Fitting an antibody to a charged protein surface

How does a binder grip a surface that mixes charged side chains, exposed backbone and hydrophobic residues? Polar groups that lose their water need new partners, while nonpolar groups need a close fit. That is the problem posed by this site, made mostly of strands and loops, on protein ApaG from Chromohalobacter salexigens. All structures and outcomes here are computed, and none has been confirmed by experiment.

Target sequence: MSELVEHIQVHVEPEYQAGESAPGDQRYVFSYTITVHNRSAHSIQLLARHWKITQSSGKVQEVRGKGVIGQQPLIGPGQQFRYTSRAVLDGPVGVMEGSYTCLDTTEQRAFEVPIAAFRLAGPNQVH

Starting antibody Fv: VH: QVQLQESGAGLVKPSETLSLTCGVAGGSISNYIWSWIRQPPGKGLEWIGEIDDSGSTNYNPSLKSRVTISVDTSKSQFSLKLSSVTAADTAVYYCARSDFIGGQIIDFDYWGQGTLVTVSS VL: DIQMTQSPSILSASVGDRVTITCRASQSGFATVAWYQQKPGKAPTLVIYDDTKLQSGVPSRFSGTESGTEFTLTISSLQPDDFATYYCQQSNNGLKTFGQGTKLEIK

Binder residues are marked HC for heavy chain or LC for light chain, and unmarked residues belong to the target. Numbering runs sequentially along each chain. Each candidate is built on and compared with the baseline, the best design so far.

So here's the deal with HC D99Q + LC N93T: it is predicted to bind far worse. In the baseline, HC Asp99 forms a salt bridge with target Arg86, and LC Asn93 pairs backbones with target Gly70. Removing the charge may hurt, but the candidate cannot be placed reliably on the target, leaving the cause open.

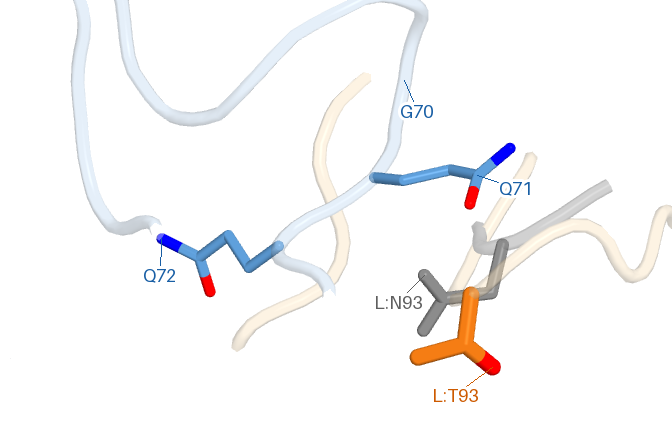
LC N93T near target Gly70, Gln71 and Gln72, with the old side chain gray, the new one orange and target residues blue. These views use one predicted model apiece and draw its polar contacts as dashes; some don't hold up in repeat predictions, and the text doesn't count them.

As far as predicted binding goes, HC G103Y + LC T32Q is highly detrimental. The HC Gly103 backbone hydrogen-bonds to target Tyr32, Ile69 and Ser85, whereas LC Thr32 only grazes Lys66. A ring may not fit where the glycine sits, though no dependable structure emerges to show this.

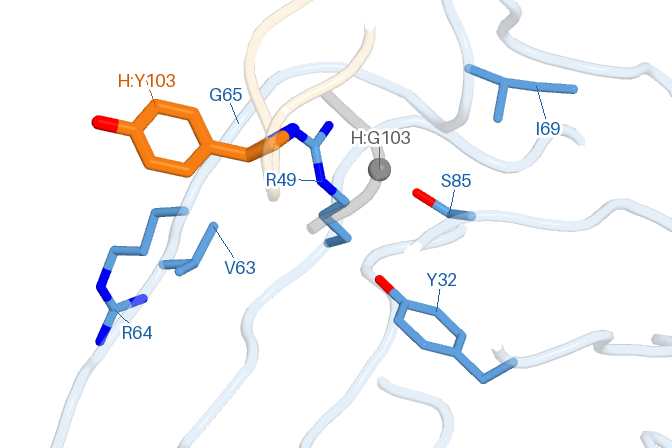
HC G103Y near target Tyr32, Arg49, Ile69 and Ser85.

HC I101W + G103S is likely a setback. In CDR-H3, the third heavy-chain binding loop, tryptophan extends the packing from Arg86 to Val29, Ala87 and Val88. Serine keeps the backbone bonds and adds hydrogen bonds to target Tyr32, Trp51 and Tyr83. However, LC Phe30 loses Lys66 and Gln71, so the added bulk may disturb the wider fit.

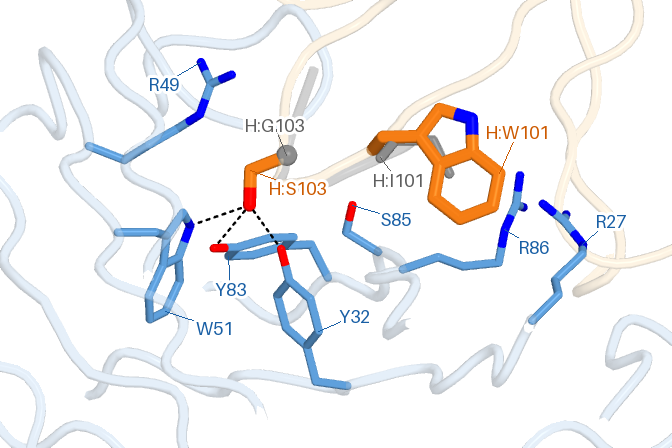
HC I101W + G103S near target Tyr32, Trp51, Tyr83 and Arg86.

Once HC N31F is introduced, the modelled interaction stays about as strong. This CDR-H1 position trades a hydrogen bond to Gln17 for packing against the same residue, apparently an even exchange. The starting design remains the baseline.

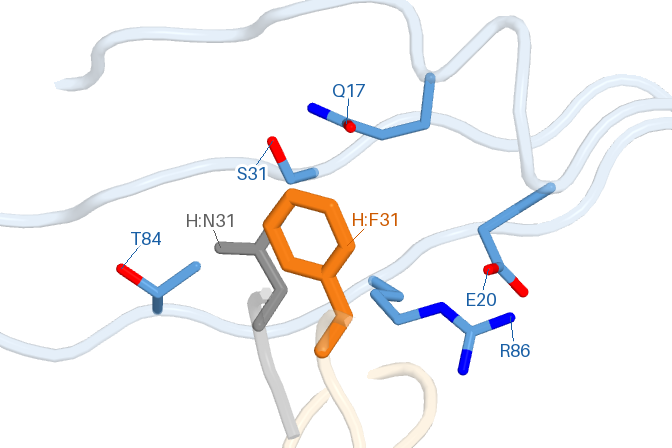
HC N31F near target Gln17 and Glu20.

The HC Y32F + F100T candidate is predicted to bind better and becomes the baseline. HC Phe32 still rests against Glu20 and Arg86, without tyrosine's hydrogen bonds. HC Thr100 preserves the packing on Ile69 and Ser85 and adds hydrogen bonds to Ser85 and the Thr84 backbone. A small hydroxyl-bearing residue plausibly suits this strand, though the comparison cannot divide the credit.

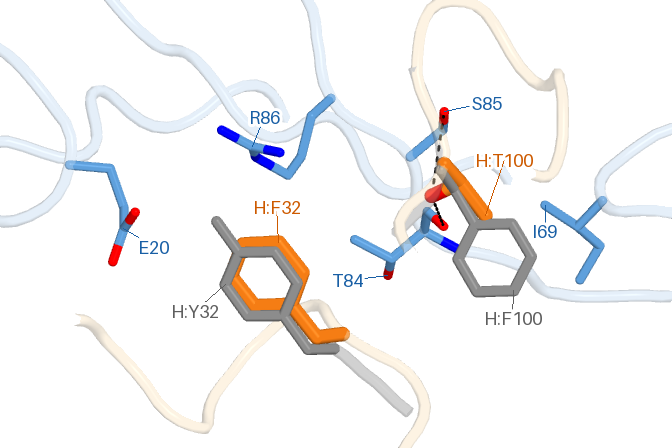
HC Y32F + F100T near target Glu20, Thr84, Ser85 and Arg86.

For computed binding, HC T100F + LC N93L is severely detrimental. Restoring phenylalanine removes threonine's side-chain hydrogen bonds, while LC Leu93 gives up the bonds to the Gly70 and Gln72 backbones and merely brushes Gly70. Losing polar anchors on both chains probably explains the drop.

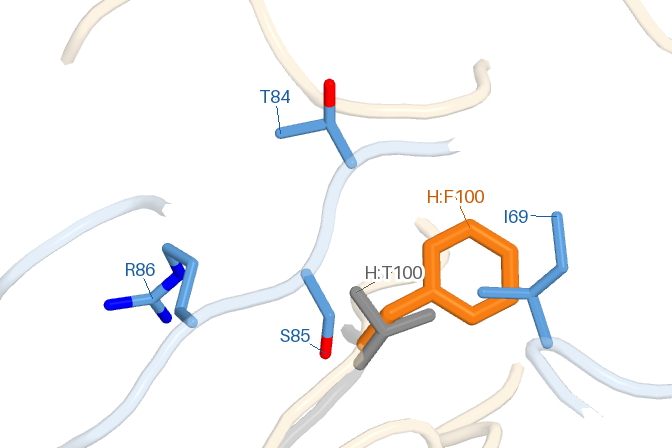
HC T100F near target Ile69, Thr84 and Ser85.

HC S28H is expected to be a wash. Serine touches Glu20 and bonds to it through the backbone; histidine loses that bond but lies against both Gly19 and Glu20. Some CDR-H3 hydrogen bonds also disappear, and the edit is not kept.

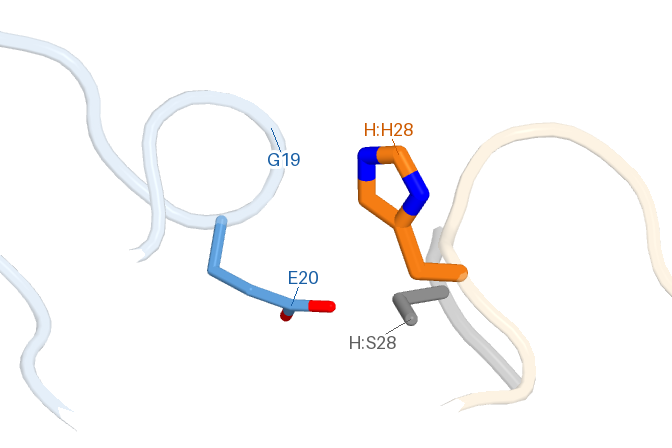
HC S28H near target Gly19 and Glu20.

With HC Q104T in place, the predicted interaction strengthens, and the edit is carried forward. Both residues hydrogen-bond to Arg49, so the contacts do not explain the gain. The shorter threonine may sacrifice less flexibility to make the bond.

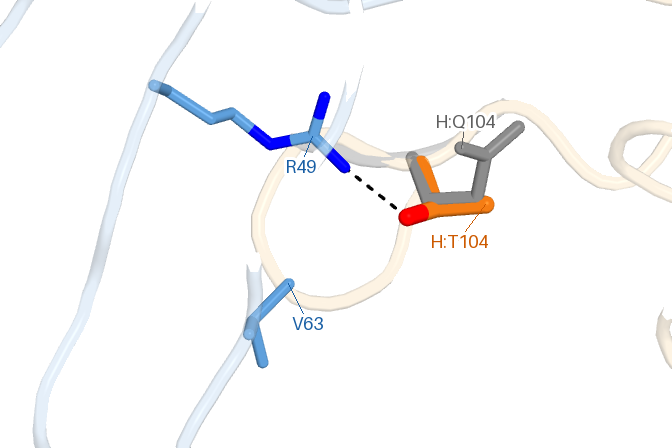
HC Q104T near target Arg49 and Val63.

Here's the deal with HC I101A + LC F30H: modelled binding is far worse. Alanine scarcely reaches Arg86, where isoleucine packs, and neighboring HC Thr100 loses its backbone bond to that residue. Histidine keeps phenylalanine's packing and adds a bond to the Lys66 backbone. The lost isoleucine is the more visible suspect, though burying a more polar ring could also cost something.

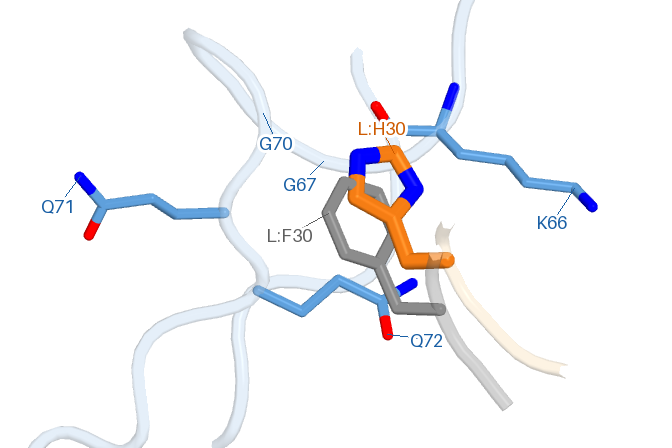
LC F30H near target Lys66, Gly70, Gln71 and Gln72.

As far as predicted binding goes, HC F32E is detrimental. The ring's packing on Glu20 and Arg86 gives way to a salt bridge with Arg86, but the new carboxylate also sits near the negative Glu20. Repulsion and lost packing seem to outweigh the attraction.

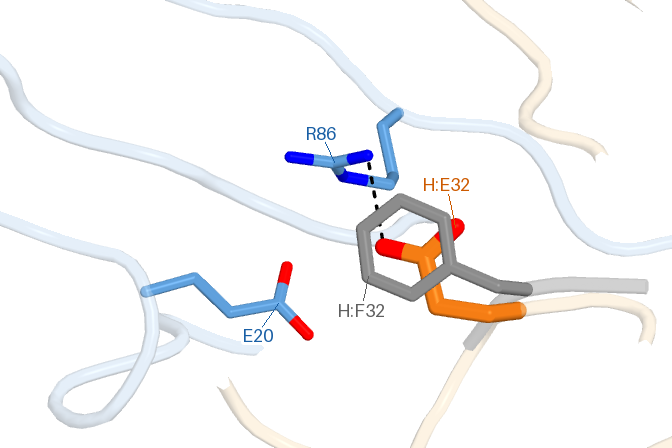
HC F32E near target Glu20 and Arg86.

HC F32Y is likely a setback. Tyrosine keeps the ring contacts and regains a hydrogen bond to Glu20, yet HC Ile101 loses Arg86 and HC Gly103 loses its bond to target Tyr32. This isolated reversal favors phenylalanine, perhaps because a polar group here unsettles CDR-H3.

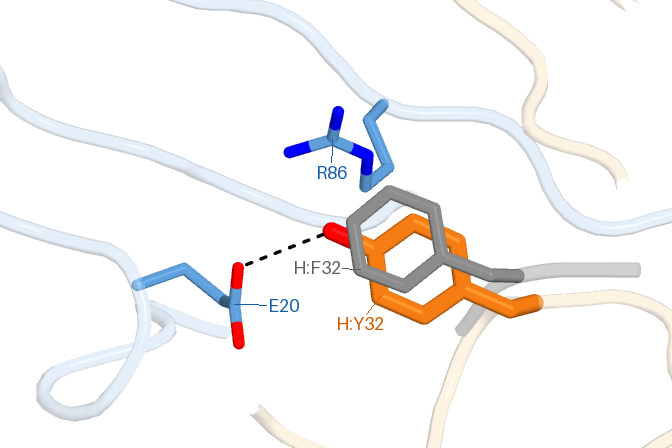
HC F32Y near target Glu20 and Arg86.

Once HC T104I + LC S91L is introduced, the computed interaction weakens sharply. Isoleucine branches like threonine but has no hydroxyl to bond with Arg49. Leucine turns a glancing contact with Gly70 into packing, while HC Ser28 loses Glu20. Depriving the arginine of a polar partner is a plausible cause, although crowding by leucine cannot be excluded.

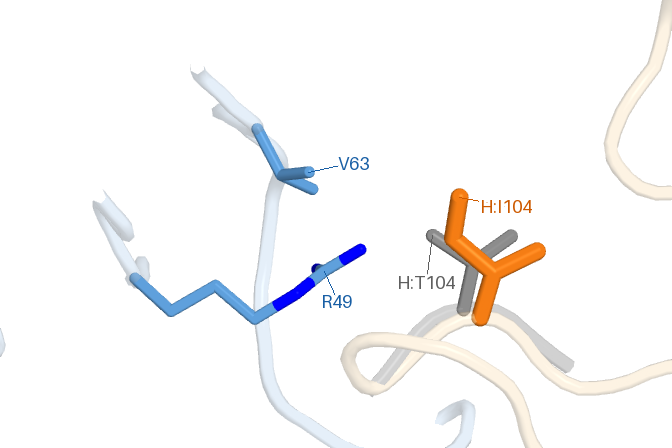
HC T104I near target Arg49 and Val63.

The LC S91D + N93Q candidate is predicted to bind worse. In CDR-L3, glutamine retains asparagine's bonds to Gly70 and Gln72, but aspartate loses serine's faint touch on Gly70 and finds no lasting target partner. An unpaired charge may be costly here; the contacts offer little firm explanation.

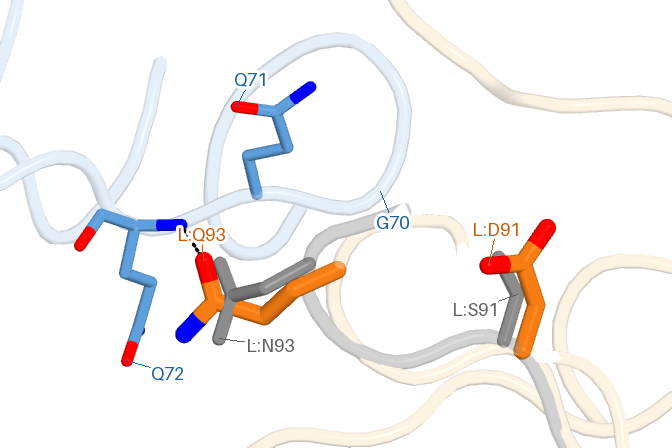
LC S91D + N93Q near target Gly70, Gln71 and Gln72.

For modelled binding, HC G102Y is beneficial and joins the baseline. Glycine offers only backbone bonds to Arg49 and Arg86. Tyrosine keeps these, adds one to Ser85, settles against Ile53, Val63, Ala87 and Met96, and hydrogen-bonds to the Val88 backbone. It appears to cover an unused hydrophobic patch while satisfying its hydroxyl.

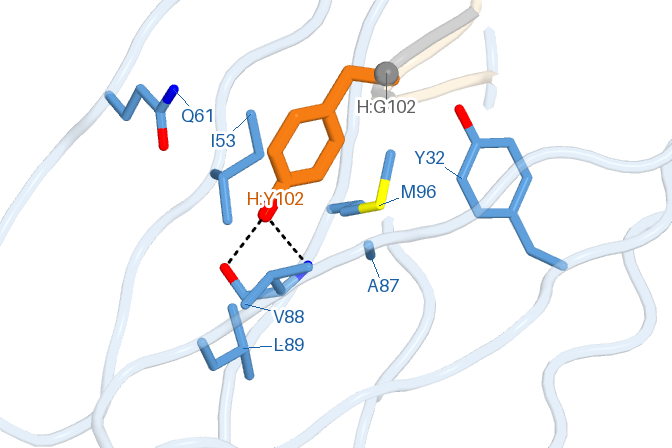
HC G102Y near target Ile53, Ala87, Val88 and Met96.

HC Y102G + LC A31I is expected to be a setback. Returning to glycine uncovers the hydrophobic patch. LC Ile31 keeps alanine's backbone bond to Lys66, although LC Asp51 loses its salt bridge there. Given the previous candidate, the missing ring is the likeliest cause.

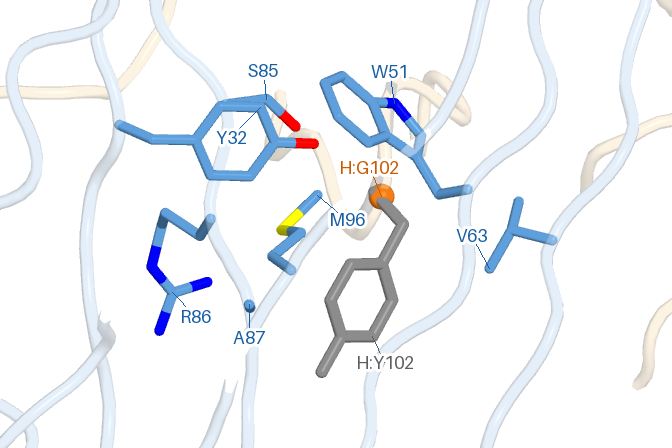
HC Y102G near target Val63, Ala87 and Met96.

With HC Y102G + I105L in place, predicted binding persists about unchanged. The ring's contacts vanish again, as do light-chain bonds to Lys66, while leucine meets Ile69 and Gly70 just as isoleucine does. Leucine may compensate through a better shape, but the contacts do not show how. The baseline keeps HC Tyr102 and HC Ile105.

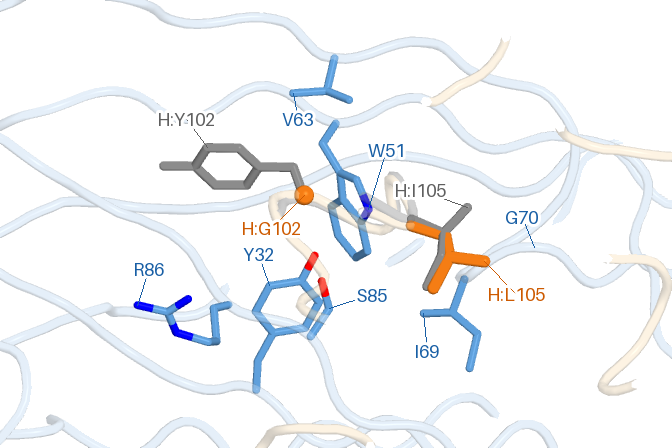
HC Y102G + I105L near target Val63, Ile69 and Gly70.

So here's the deal with LC A31D + D51Q: it is computed to bind about the same and is not kept. LC Asp31 preserves the backbone bond to target Lys66. LC Gln51 loses the salt bridge to that lysine, but LC Glu66 forms one instead, suggesting that nearby acids can substitute for each other.

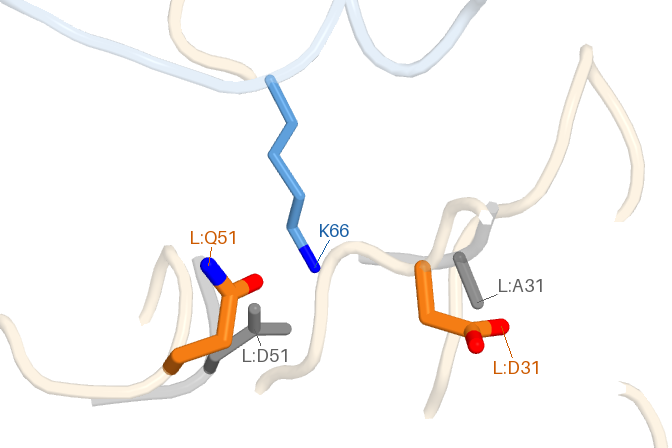
LC A31D + D51Q near target Lys66.

As far as predicted binding goes, HC T100Y + Y102E is detrimental. HC Tyr100 lacks threonine's side-chain bonds to Thr84 and Ser85. HC Glu102 still touches Ile53, Val63 and Ala87 but loses Met96 and the Val88 bond. Placing a charge on a hydrophobic patch is probably unfavorable, and both edits may contribute.

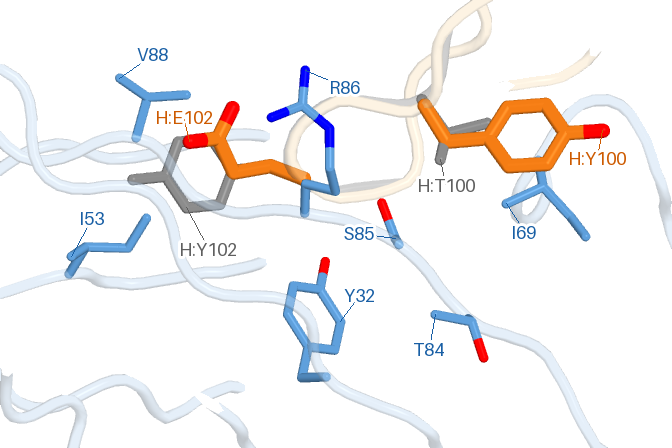
HC T100Y + Y102E near target Ile53, Thr84, Ser85 and Val88.

HC I105L + LC A31I is likely an improvement and becomes the baseline. Leucine retains the packing on Ile69 and Gly70, and LC Ile31 retains the backbone bond to Lys66. HC Thr100 even loses its Thr84 bond, so the contacts do not account for the gain. The earlier pairings with HC Y102G hint that leucine helps, but neither edit is tested alone.

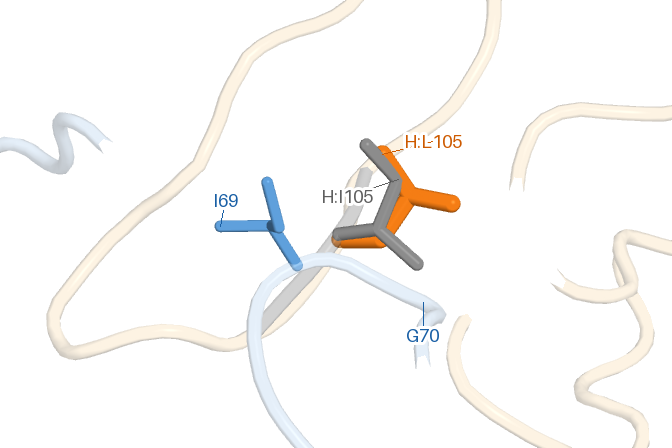
HC I105L near target Ile69 and Gly70.

This candidate is the best of the series and is predicted to bind far better than the start, with a confidently modelled interface. It carries HC Y32F + F100T + G102Y + Q104T + I105L and LC A31I.

Final design: VH: QVQLQESGAGLVKPSETLSLTCGVAGGSISNFIWSWIRQPPGKGLEWIGEIDDSGSTNYNPSLKSRVTISVDTSKSQFSLKLSSVTAADTAVYYCARSDTIYGTLIDFDYWGQGTLVTVSS VL: DIQMTQSPSILSASVGDRVTITCRASQSGFITVAWYQQKPGKAPTLVIYDDTKLQSGVPSRFSGTESGTEFTLTISSLQPDDFATYYCQQSNNGLKTFGQGTKLEIK

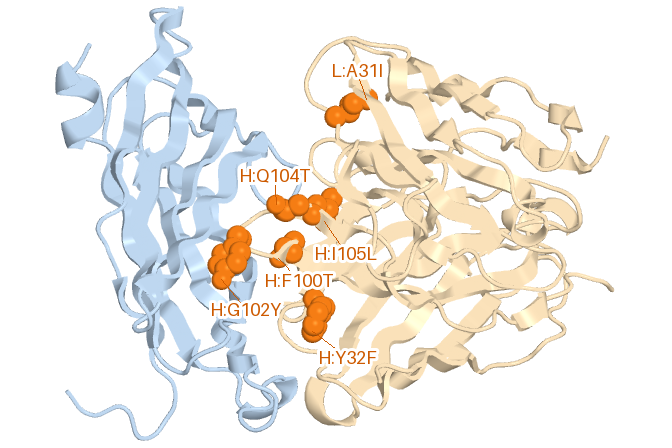
The final complex, with the target pale blue, the binder pale orange and side chains that differ from the start as orange spheres.

The predictions favor a binder whose CDR-H3 pairs its backbone with target Ile69 and Arg86, then matches each side chain to its surroundings. HC Asp99 and HC Ile101 supply charge and packing at Arg86, supported by the nonpolar ring of HC Phe32. Small hydroxyl-bearing residues suit HC positions 100 and 104, facing Ser85 and Arg49. HC Tyr102 covers the hydrophobic patch, HC Gly103 stays small, and HC Leu105 lies against Ile69 and Gly70.

On the light chain, the models favor LC Phe30 along the stretch from Lys66 to Gln72, LC Asn93 bonding to its backbone, LC Ile31 in company with HC Leu105, and an acid within reach of Lys66. They disfavor a polar group at HC position 32. Paired edits also caution against enlarging HC Gly103, trimming HC Ile101, charging the hydrophobic patch, replacing LC Ser91 or removing the polar anchors. Extra contacts alone do not ensure better predicted binding; they seem to help most when the existing backbone fit survives.